The target was a DUF4286 domain-containing protein from Bacteroidales.

Target sequence: MLVYNITFHVEGEMQADFLRFLKEEYVPQATQRGFVHSPLLHRVLPHAEEEEGCSYAVQFRVKNADRLNFWIEQEGRALARRVVERYGSKVVGFTTVLEEIDLEK

Starting minibinder: GAKVKSLPNDIDFFFPDEPTESRKRNIKVILRQLYQMYSGGPSYISEDSLTDETIDELYELMREYQENRDIDALKKIFEILKEAAQ

The predicted pose of the binder on its target:
């Protein structure tokens, strides 16, 4: 099982709207076809008090790399474009892919 | 760790094209978080360790990587971040 992580950093004035967008629009759209599932949303704690803005990590589980690549082509790029179009210079971020390790084996 | 360097080709970035002070600030934050995620130790990048000139270089490397999937640009990003870590 893989975990697809998207880390966003958003300017502070956009925090409330961005959090609403993630919960009500981004996550439902990302998971609507079932290729990615089991969403988690975390706030990334600031490293220092002077750090401006807010960071969020959204994570999805996906069966394997082929399924993830298919979802990226069909849904993920459009979602990323939607984020950039809505928030412009107020949001930046990165994505990473993690392999889930079974703690029982 | 060679294994860490073999994974970064799965990284994507998203950022504005317009060069603003907020872009410089926001890029600093996410690059610090990315490095912290991939670093194997207590290394830390303070707010002051990345100059505006270094951030401009990092931005251009991020663009090169994103547009052309130039893995050497991504490797250079991590090298710059490692030197900035204290």
């Amino acid at each position: 099982m893989l975990v697809y992580n998207i880390t966003f950093h958003v300017e502070g004035e956009m925090q409330a709207d961005f959090l609403r967008f993630l919960k009500e629009e981004y996550v439902p759209q990302a998971t609507q076809r079932g290729f990615v599932h089991s969403p988690l949303l975390h706030r990334v704690l600031p490293h220092a008090e002077e750090e401006e803005g807010c960071s969020y990590a959204v994570q999805f589980r996906v069966k394997n790399a082929d399924r993830l690549n298919f979802w990226i082509e069909q849904e993920g790029r459009a979602l990323a474009r939607r984020v950039v179009e809505r928030y412009g210079s107020k949001v930046v971020g990165f994505t990473t892919v993690l392999e889930e390790i079974d703690l029982e084996k | 760790g060679a294994k860490v360097k073999s994974l970064p080709n799965d990284i994507d970035f998203f950022f504005p094209d317009e060069p603003t002070e907020s872009r410089k600030r926001n890029i600093k934050v996410i690059l610090r978080q990315l490095y912290q995620m991939y670093s194997g130790g207590p290394s830390y990048i303070s707010e002051d360790s990345l100059t505006d000139e270094t951030i401009d270089e990092l931005y251009e490397l991020m663009r090169e990587y994103q547009e052309n999937r130039d893995i050497d640009a991504l490797k250079k990003i991590f090298e710059i971040l490692k030197e900035a870590a204290q």

All structures and outcomes below are computational predictions, drawn from a model's assessment of the interface rather than from measurement.

## Variant 1

The binder received histidine in place of Ile30, a first-helix residue that lay against target Val92, Gly93 and Phe94. Predicted affinity decreased sharply, and no reliable complex emerged. The polar ring probably suited this nonpolar stretch of target strand poorly.

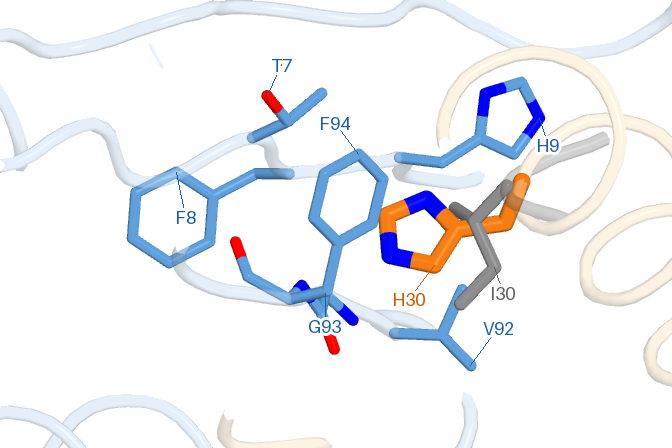
Histidine (orange) in place of Ile30 (gray), with target Val92, Gly93 and Phe94 (blue). Only one of the repeated predictions is pictured each time, with dashes for its possible hydrogen bonds; the text follows the consensus of the predictions, so the two can differ.

## Variant 2

The same helix took tyrosine in place of Ile30, asparagine in place of Arg32 and glutamine in place of Met37. Arg32 had formed a salt bridge with target Glu51, and Met37 had touched Thr96 and Leu98. The calculation strongly disfavored the combination and could not place the binder dependably. Crowding at position 30, lost charge and added polarity may all have contributed.

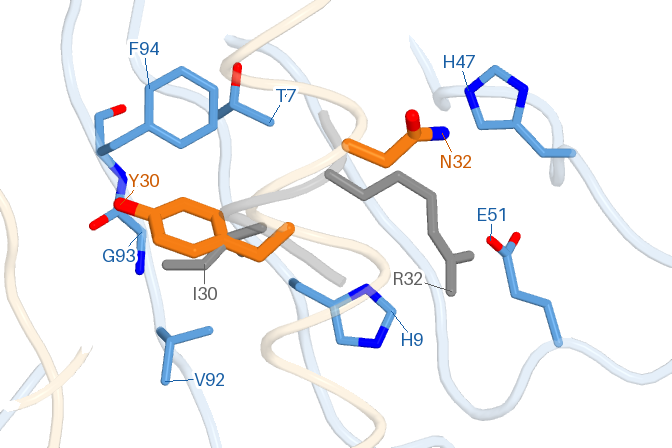
Tyrosine at 30 and asparagine at 32, with target Glu51 and Phe94.

## Variant 3

This variant carried threonine in place of Ile11, which grazed target Thr95 and Thr96, and methionine in place of Phe14. On the binder's strand, Phe14 contacted target Ile6, Phe8 and Gly93 through Thr95, and shared a backbone hydrogen bond with Gly93. A large predicted loss followed, with no trustworthy pose. Flexible methionine may have anchored the strand poorly, although neither substitution was tested alone.

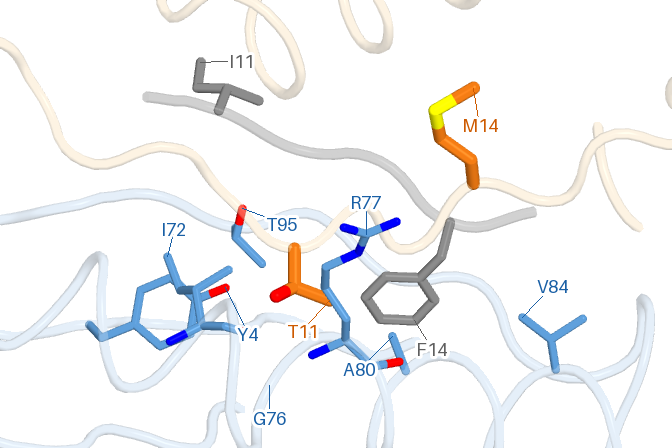
Methionine at 14 and threonine at 11, with target Ala80, Val84 and Thr95.

## Variant 4

The sole substitution was isoleucine in place of Phe14, the ring beside target Ile6 and Phe8. The modelled interaction got stronger, and this became the working design. Ile14 retained the Phe8 contact and the Gly93 backbone bond and reached Ala80 on a target helix, while binder Thr20 gained a hydrogen bond to target Ser89. Isoleucine's β-branching favors strands, and its shape probably fitted better between the target's sheet and helix.

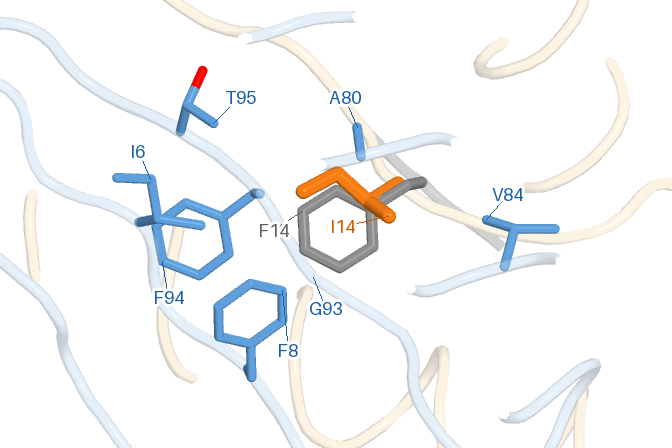
Isoleucine in place of Phe14, with target Phe8, Ala80 and Gly93.

## Variant 5

Glycine in place of Pro8 was combined with leucine in place of Phe13 and glutamine in place of Met37. Pro8 had brushed target Val97, Phe13 had rested on Phe94, and Met37 on Thr96 and Leu98. The variant was inferior by the score. Gly8 made no stable contact, Leu13 only skimmed Phe94, and Gln37 hydrogen-bonded to Thr96 but left Leu98. The Ile14–Ala80 contact also disappeared, suggesting that the new polar bond did not repay the lost hydrophobic packing.

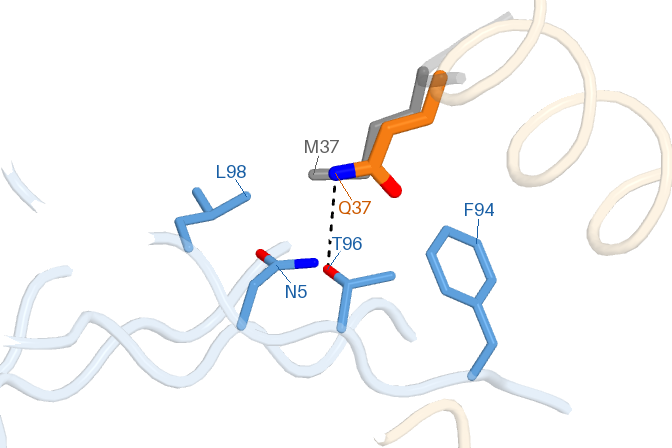
Glutamine in place of Met37, with target Thr96 and Leu98.

## Variant 6

The first helix received tyrosine in place of Val29, valine in place of Ile30 and histidine in place of Arg32. Val29 had touched target His9, Ile30 had covered Val92 through Phe94, and Arg32 by now lacked a lasting partner. The modelled interaction got weaker. Tyr29 reached Glu51 and hydrogen-bonded to the Glu52 backbone, Val30 kept its predecessor's neighbors and added His9, and His32 stayed unengaged. These contacts did not explain the decline.

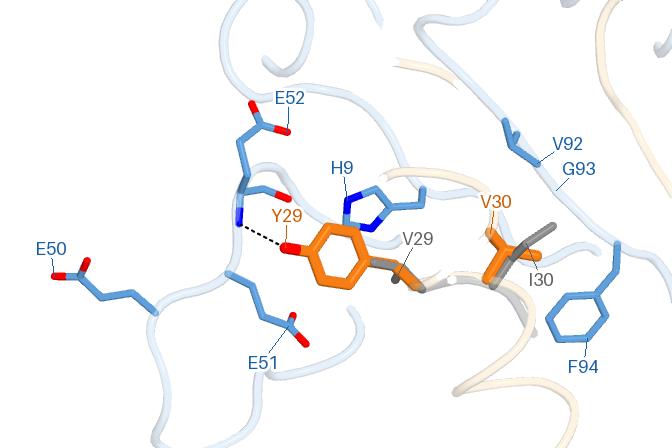
Valine at 30 and tyrosine at 29, with target His9, Glu52 and Phe94.

## Variant 7

Here the binder had leucine in place of Pro8, glutamine in place of Ile30 and valine in place of Gln33. Pro8 had lain near target Val97 and Ile30 over Val92 through Phe94, while Gln33 had touched Phe94 and hydrogen-bonded to Ser55. Predicted affinity fell steeply. Gln30 bonded to the Gly93 backbone, Val33 traded Ser55 for Val44, Leu8 found no partner, and binder Ile14 lost target Phe8. Burying an amide in a nonpolar patch was one plausible cost.

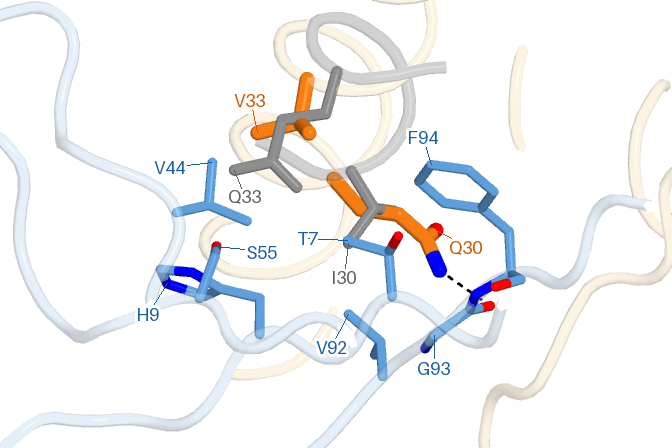
Glutamine at 30 and valine at 33, with target Val44, Ser55 and Gly93.

## Variant 8

The substitutions were serine in place of Ile11, lysine in place of Ile14 and arginine in place of Val29. The original residues had, respectively, grazed target Thr95 and Thr96, contacted Phe8, Ala80 and Gly93, and touched His9. The result was a large predicted loss, without a credible binding mode. Lysine's charge was probably hard to accommodate among the hydrophobic neighbors of position 14.

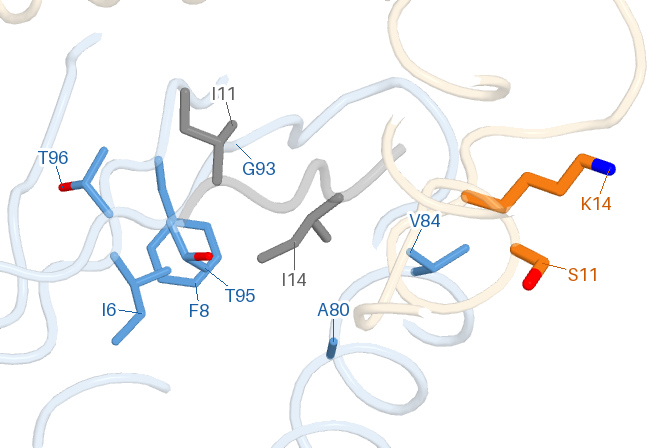
Lysine at 14 and serine at 11, laid onto the earlier pose, with target Phe8, Ala80 and Thr95.

## Variant 9

This variant introduced glycine in place of Arg32, tyrosine in place of Leu34 and histidine in place of Tyr44. Arg32 had no persistent contact, Leu34 met target Phe94, and Tyr44, in a loop, met target His47. The calculation disfavored it heavily. Positions 34 and 44 kept their partners, but binder Thr20 and Ser22 lost hydrogen bonds to target Ser89 and Glu11, and binder Arg23 paired with Glu11. Helix-destabilizing glycine or bulkier tyrosine may have shifted the fit.

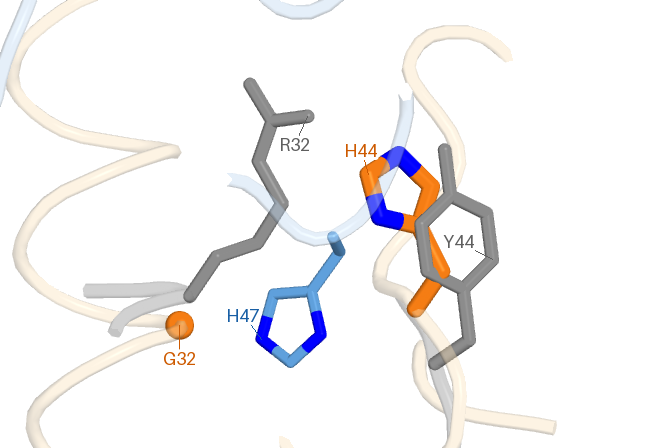
Histidine at 44 and glycine at 32, with target His47 and the old binder laid onto the new pose.

## Variant 10

Serine in place of Asp12 was paired with leucine in place of Gln33. Asp12 had bonded to target Thr95 through its backbone, and Gln33 had engaged Ser55 and Phe94. Predicted affinity increased, and both substitutions joined the working design. Ser12 kept the backbone bonds and added a side-chain hydrogen bond to Thr95, whereas Leu33 lightly touched Thr7, Val44, Ser55 and Phe94. The extra bond, the more hydrophobic helix face, or both could have been responsible.

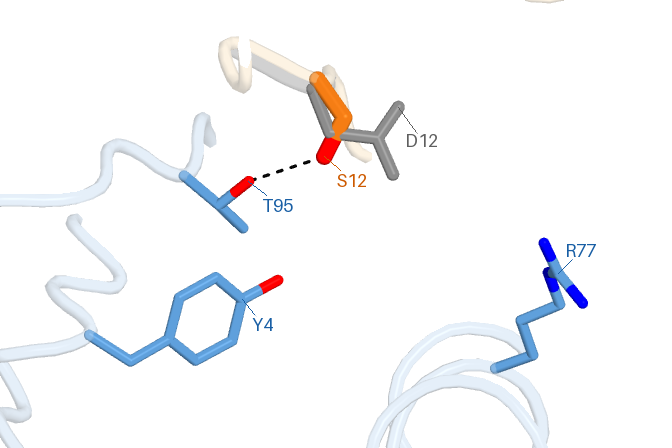
Serine in place of Asp12, with target Tyr4, Arg77 and Thr95.

## Variant 11

The binder took glutamate in place of Ser12, leucine in place of Phe13 and leucine in place of Ile30. These residues had bonded to target Thr95, rested on Phe94 and covered Val92 through Phe94, respectively. The modelled interaction got much weaker. Glu12 lacked serine's side-chain bond, Leu13 scarcely reached Phe94, and Leu30 kept the same neighbors. Binder Asp10 and Met37 also lost target Val97 and Leu98, suggesting a loosening along the target strand.

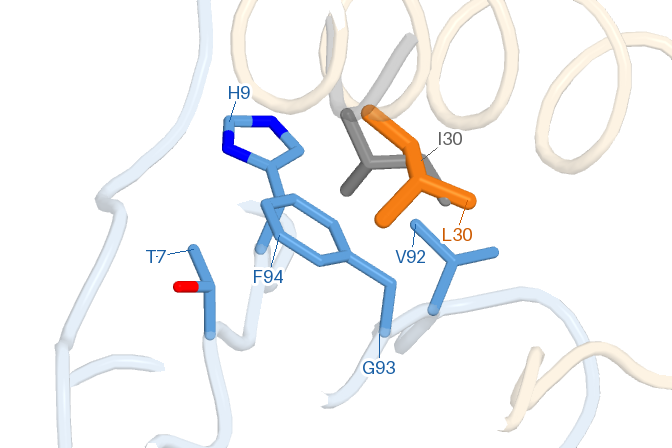
Leucine in place of Ile30, with target Val92, Gly93 and Phe94.

## Variant 12

The only change was glutamine in place of Leu34, a helix residue lying against target Phe94. The variant was far inferior by the score and had no reliable pose. An amide presumably could not replace leucine's hydrophobic cover over the aromatic ring.

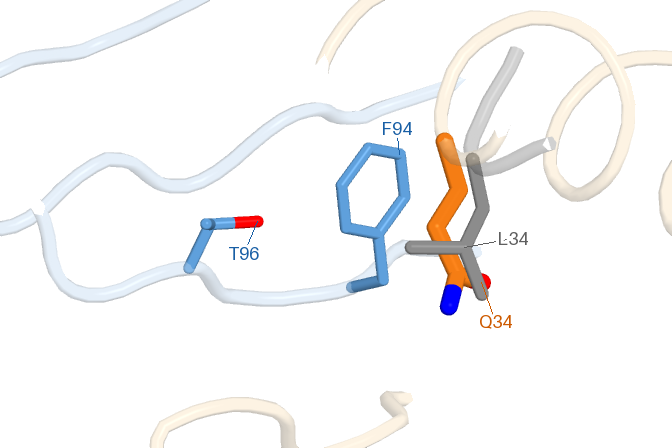
Glutamine in place of Leu34, with target Phe94 and Thr96.

## Variant 13

This variant combined tyrosine in place of Ser12, glutamine in place of Ile14 and tyrosine in place of Asn26. Ser12 had bonded to target Thr95, and Ile14 had contacted Phe8, Ala80 and Gly93. Asn26 had touched His9 and Val92 and hydrogen-bonded to Glu11 and the Ser89 backbone. Predicted affinity dropped greatly, and the binder's placement became uncertain. Polarity at 14 and large rings at two compact hydrogen-bonding sites were all plausible causes.

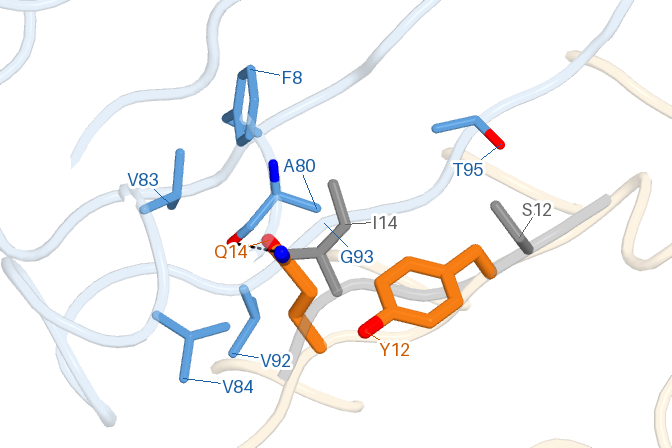
Glutamine at 14 and tyrosine at 12, with target Phe8, Ala80 and Thr95.

## Variant 14

Phenylalanine in place of Ile14, the neighbor of target Phe8 and Ala80, was accompanied by alanine in place of Ser6 and glutamine in place of Arg63, both without stable target contacts. The calculation disfavored this set. Phe14 regained Ile6 but left Ala80, and binder Ser12 and Thr20 lost side-chain bonds to target Thr95 and Ser89. This was consistent with the preference for isoleucine in variant 4.

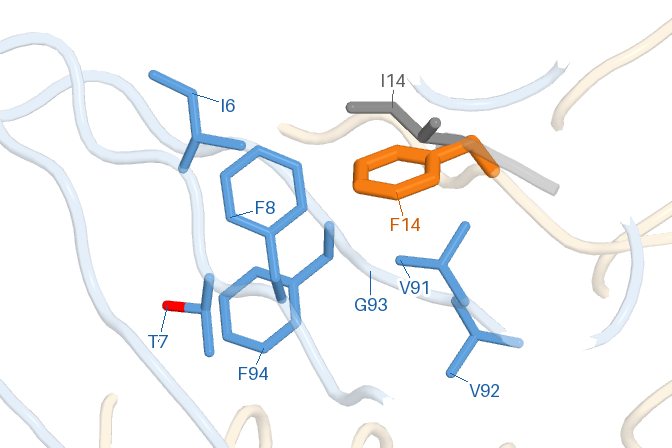
Phenylalanine in place of Ile14, with target Ile6, Phe8 and Gly93.

## Variant 15

Valine in place of Ile14 shortened the side chain that met target Phe8, Ala80 and Gly93. A predicted loss resulted. Val14 held only Gly93, and binder Ser12 lost its side-chain bond to target Thr95. Branching alone was evidently insufficient, as isoleucine's extra carbon seemed necessary to reach Phe8 and Ala80.

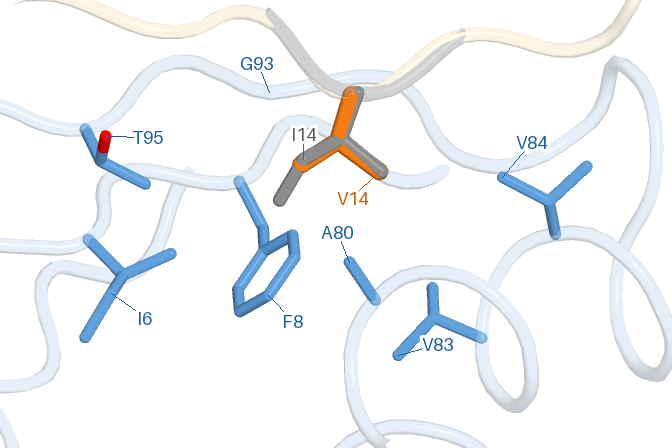
Valine in place of Ile14, with target Phe8, Ala80 and Gly93.

## Variant 16

The binder received isoleucine in place of Phe15, threonine in place of Ser22 and alanine in place of Arg23. Phe15 had skimmed target Val84 and Val92, Ser22 had bonded to Glu11 and touched Ser89, and Arg23 had grazed Ser89. The modelled interaction got stronger, making this the working design. Ile15 brushed Val84, Thr22 gave up the hydrogen bond but nestled against Glu11, Ser89 and Lys90, and Ala23 settled on Ser89. Compact residues may have let the helix sit closer to these target loops, although their contributions were not separated.

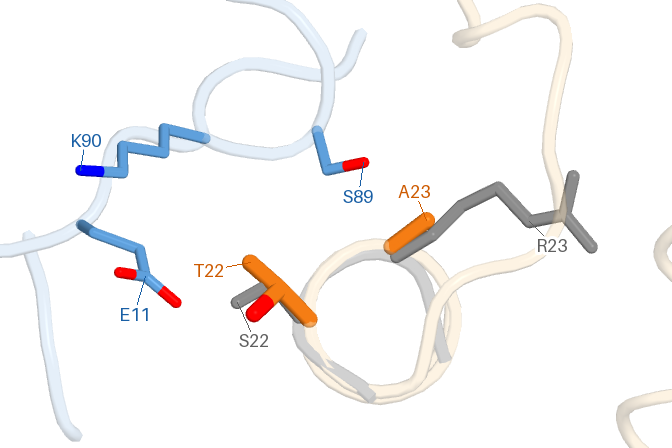
Threonine at 22 and alanine at 23, with target Glu11, Ser89 and Lys90.

## Variant 17

A binder loop took asparagine in place of Thr20, which hydrogen-bonded to target Ser89. Predicted affinity was essentially unchanged, and threonine was retained. Asn20 made a bond to the same residue, suggesting that either small polar side chain could serve.

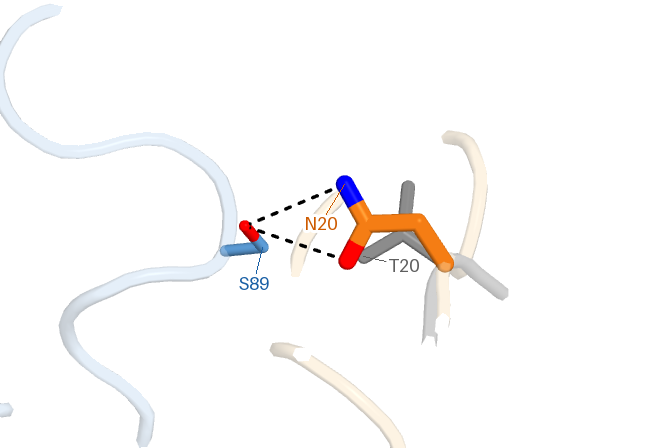
Asparagine in place of Thr20, with target Ser89.

## Overall design and target preferences

Variant 16 was the best design, with a confidently modelled interface and a large predicted gain over the start. It carried the substitutions Ser12, Ile14, Ile15, Thr22, Ala23 and Leu33.

Final sequence: GAKVKSLPNDISFIIPDEPTETAKRNIKVILRLLYQMYSGGPSYISEDSLTDETIDELYELMREYQENRDIDALKKIFEILKEAAQ

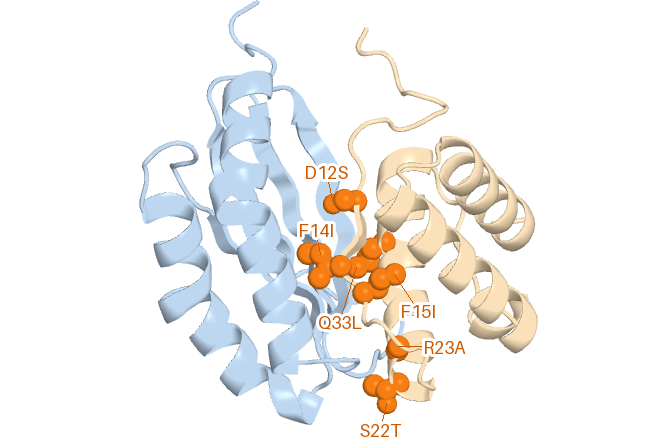
The final complex, with the target pale blue, the binder pale orange and substituted side chains as orange spheres.

The predictions favored a binder strand paired with target Gly93 and Thr95, with isoleucine at binder position 14 reaching Phe8, Ala80 and Val83. Valine and phenylalanine there were less favored. They also favored hydrophobic cover of target Val92 through Leu98 by binder Phe13, Ile30, Leu33, Leu34 and Met37. Around this core, the preferred design placed small or polar binder residues: Ser12 against target Thr95, and Thr20, Thr22, Ala23 and Asn26 around target Ser89 and Glu11. Binder Arg25 and Arg32 formed salt bridges with target Glu11 and Glu51.

The clearest substitutions to avoid were polar residues at binder positions 30 and 34. Every variant that replaced Ile30, or put a polar or charged residue at 14, was disfavored by the calculation, although most carried other substitutions too.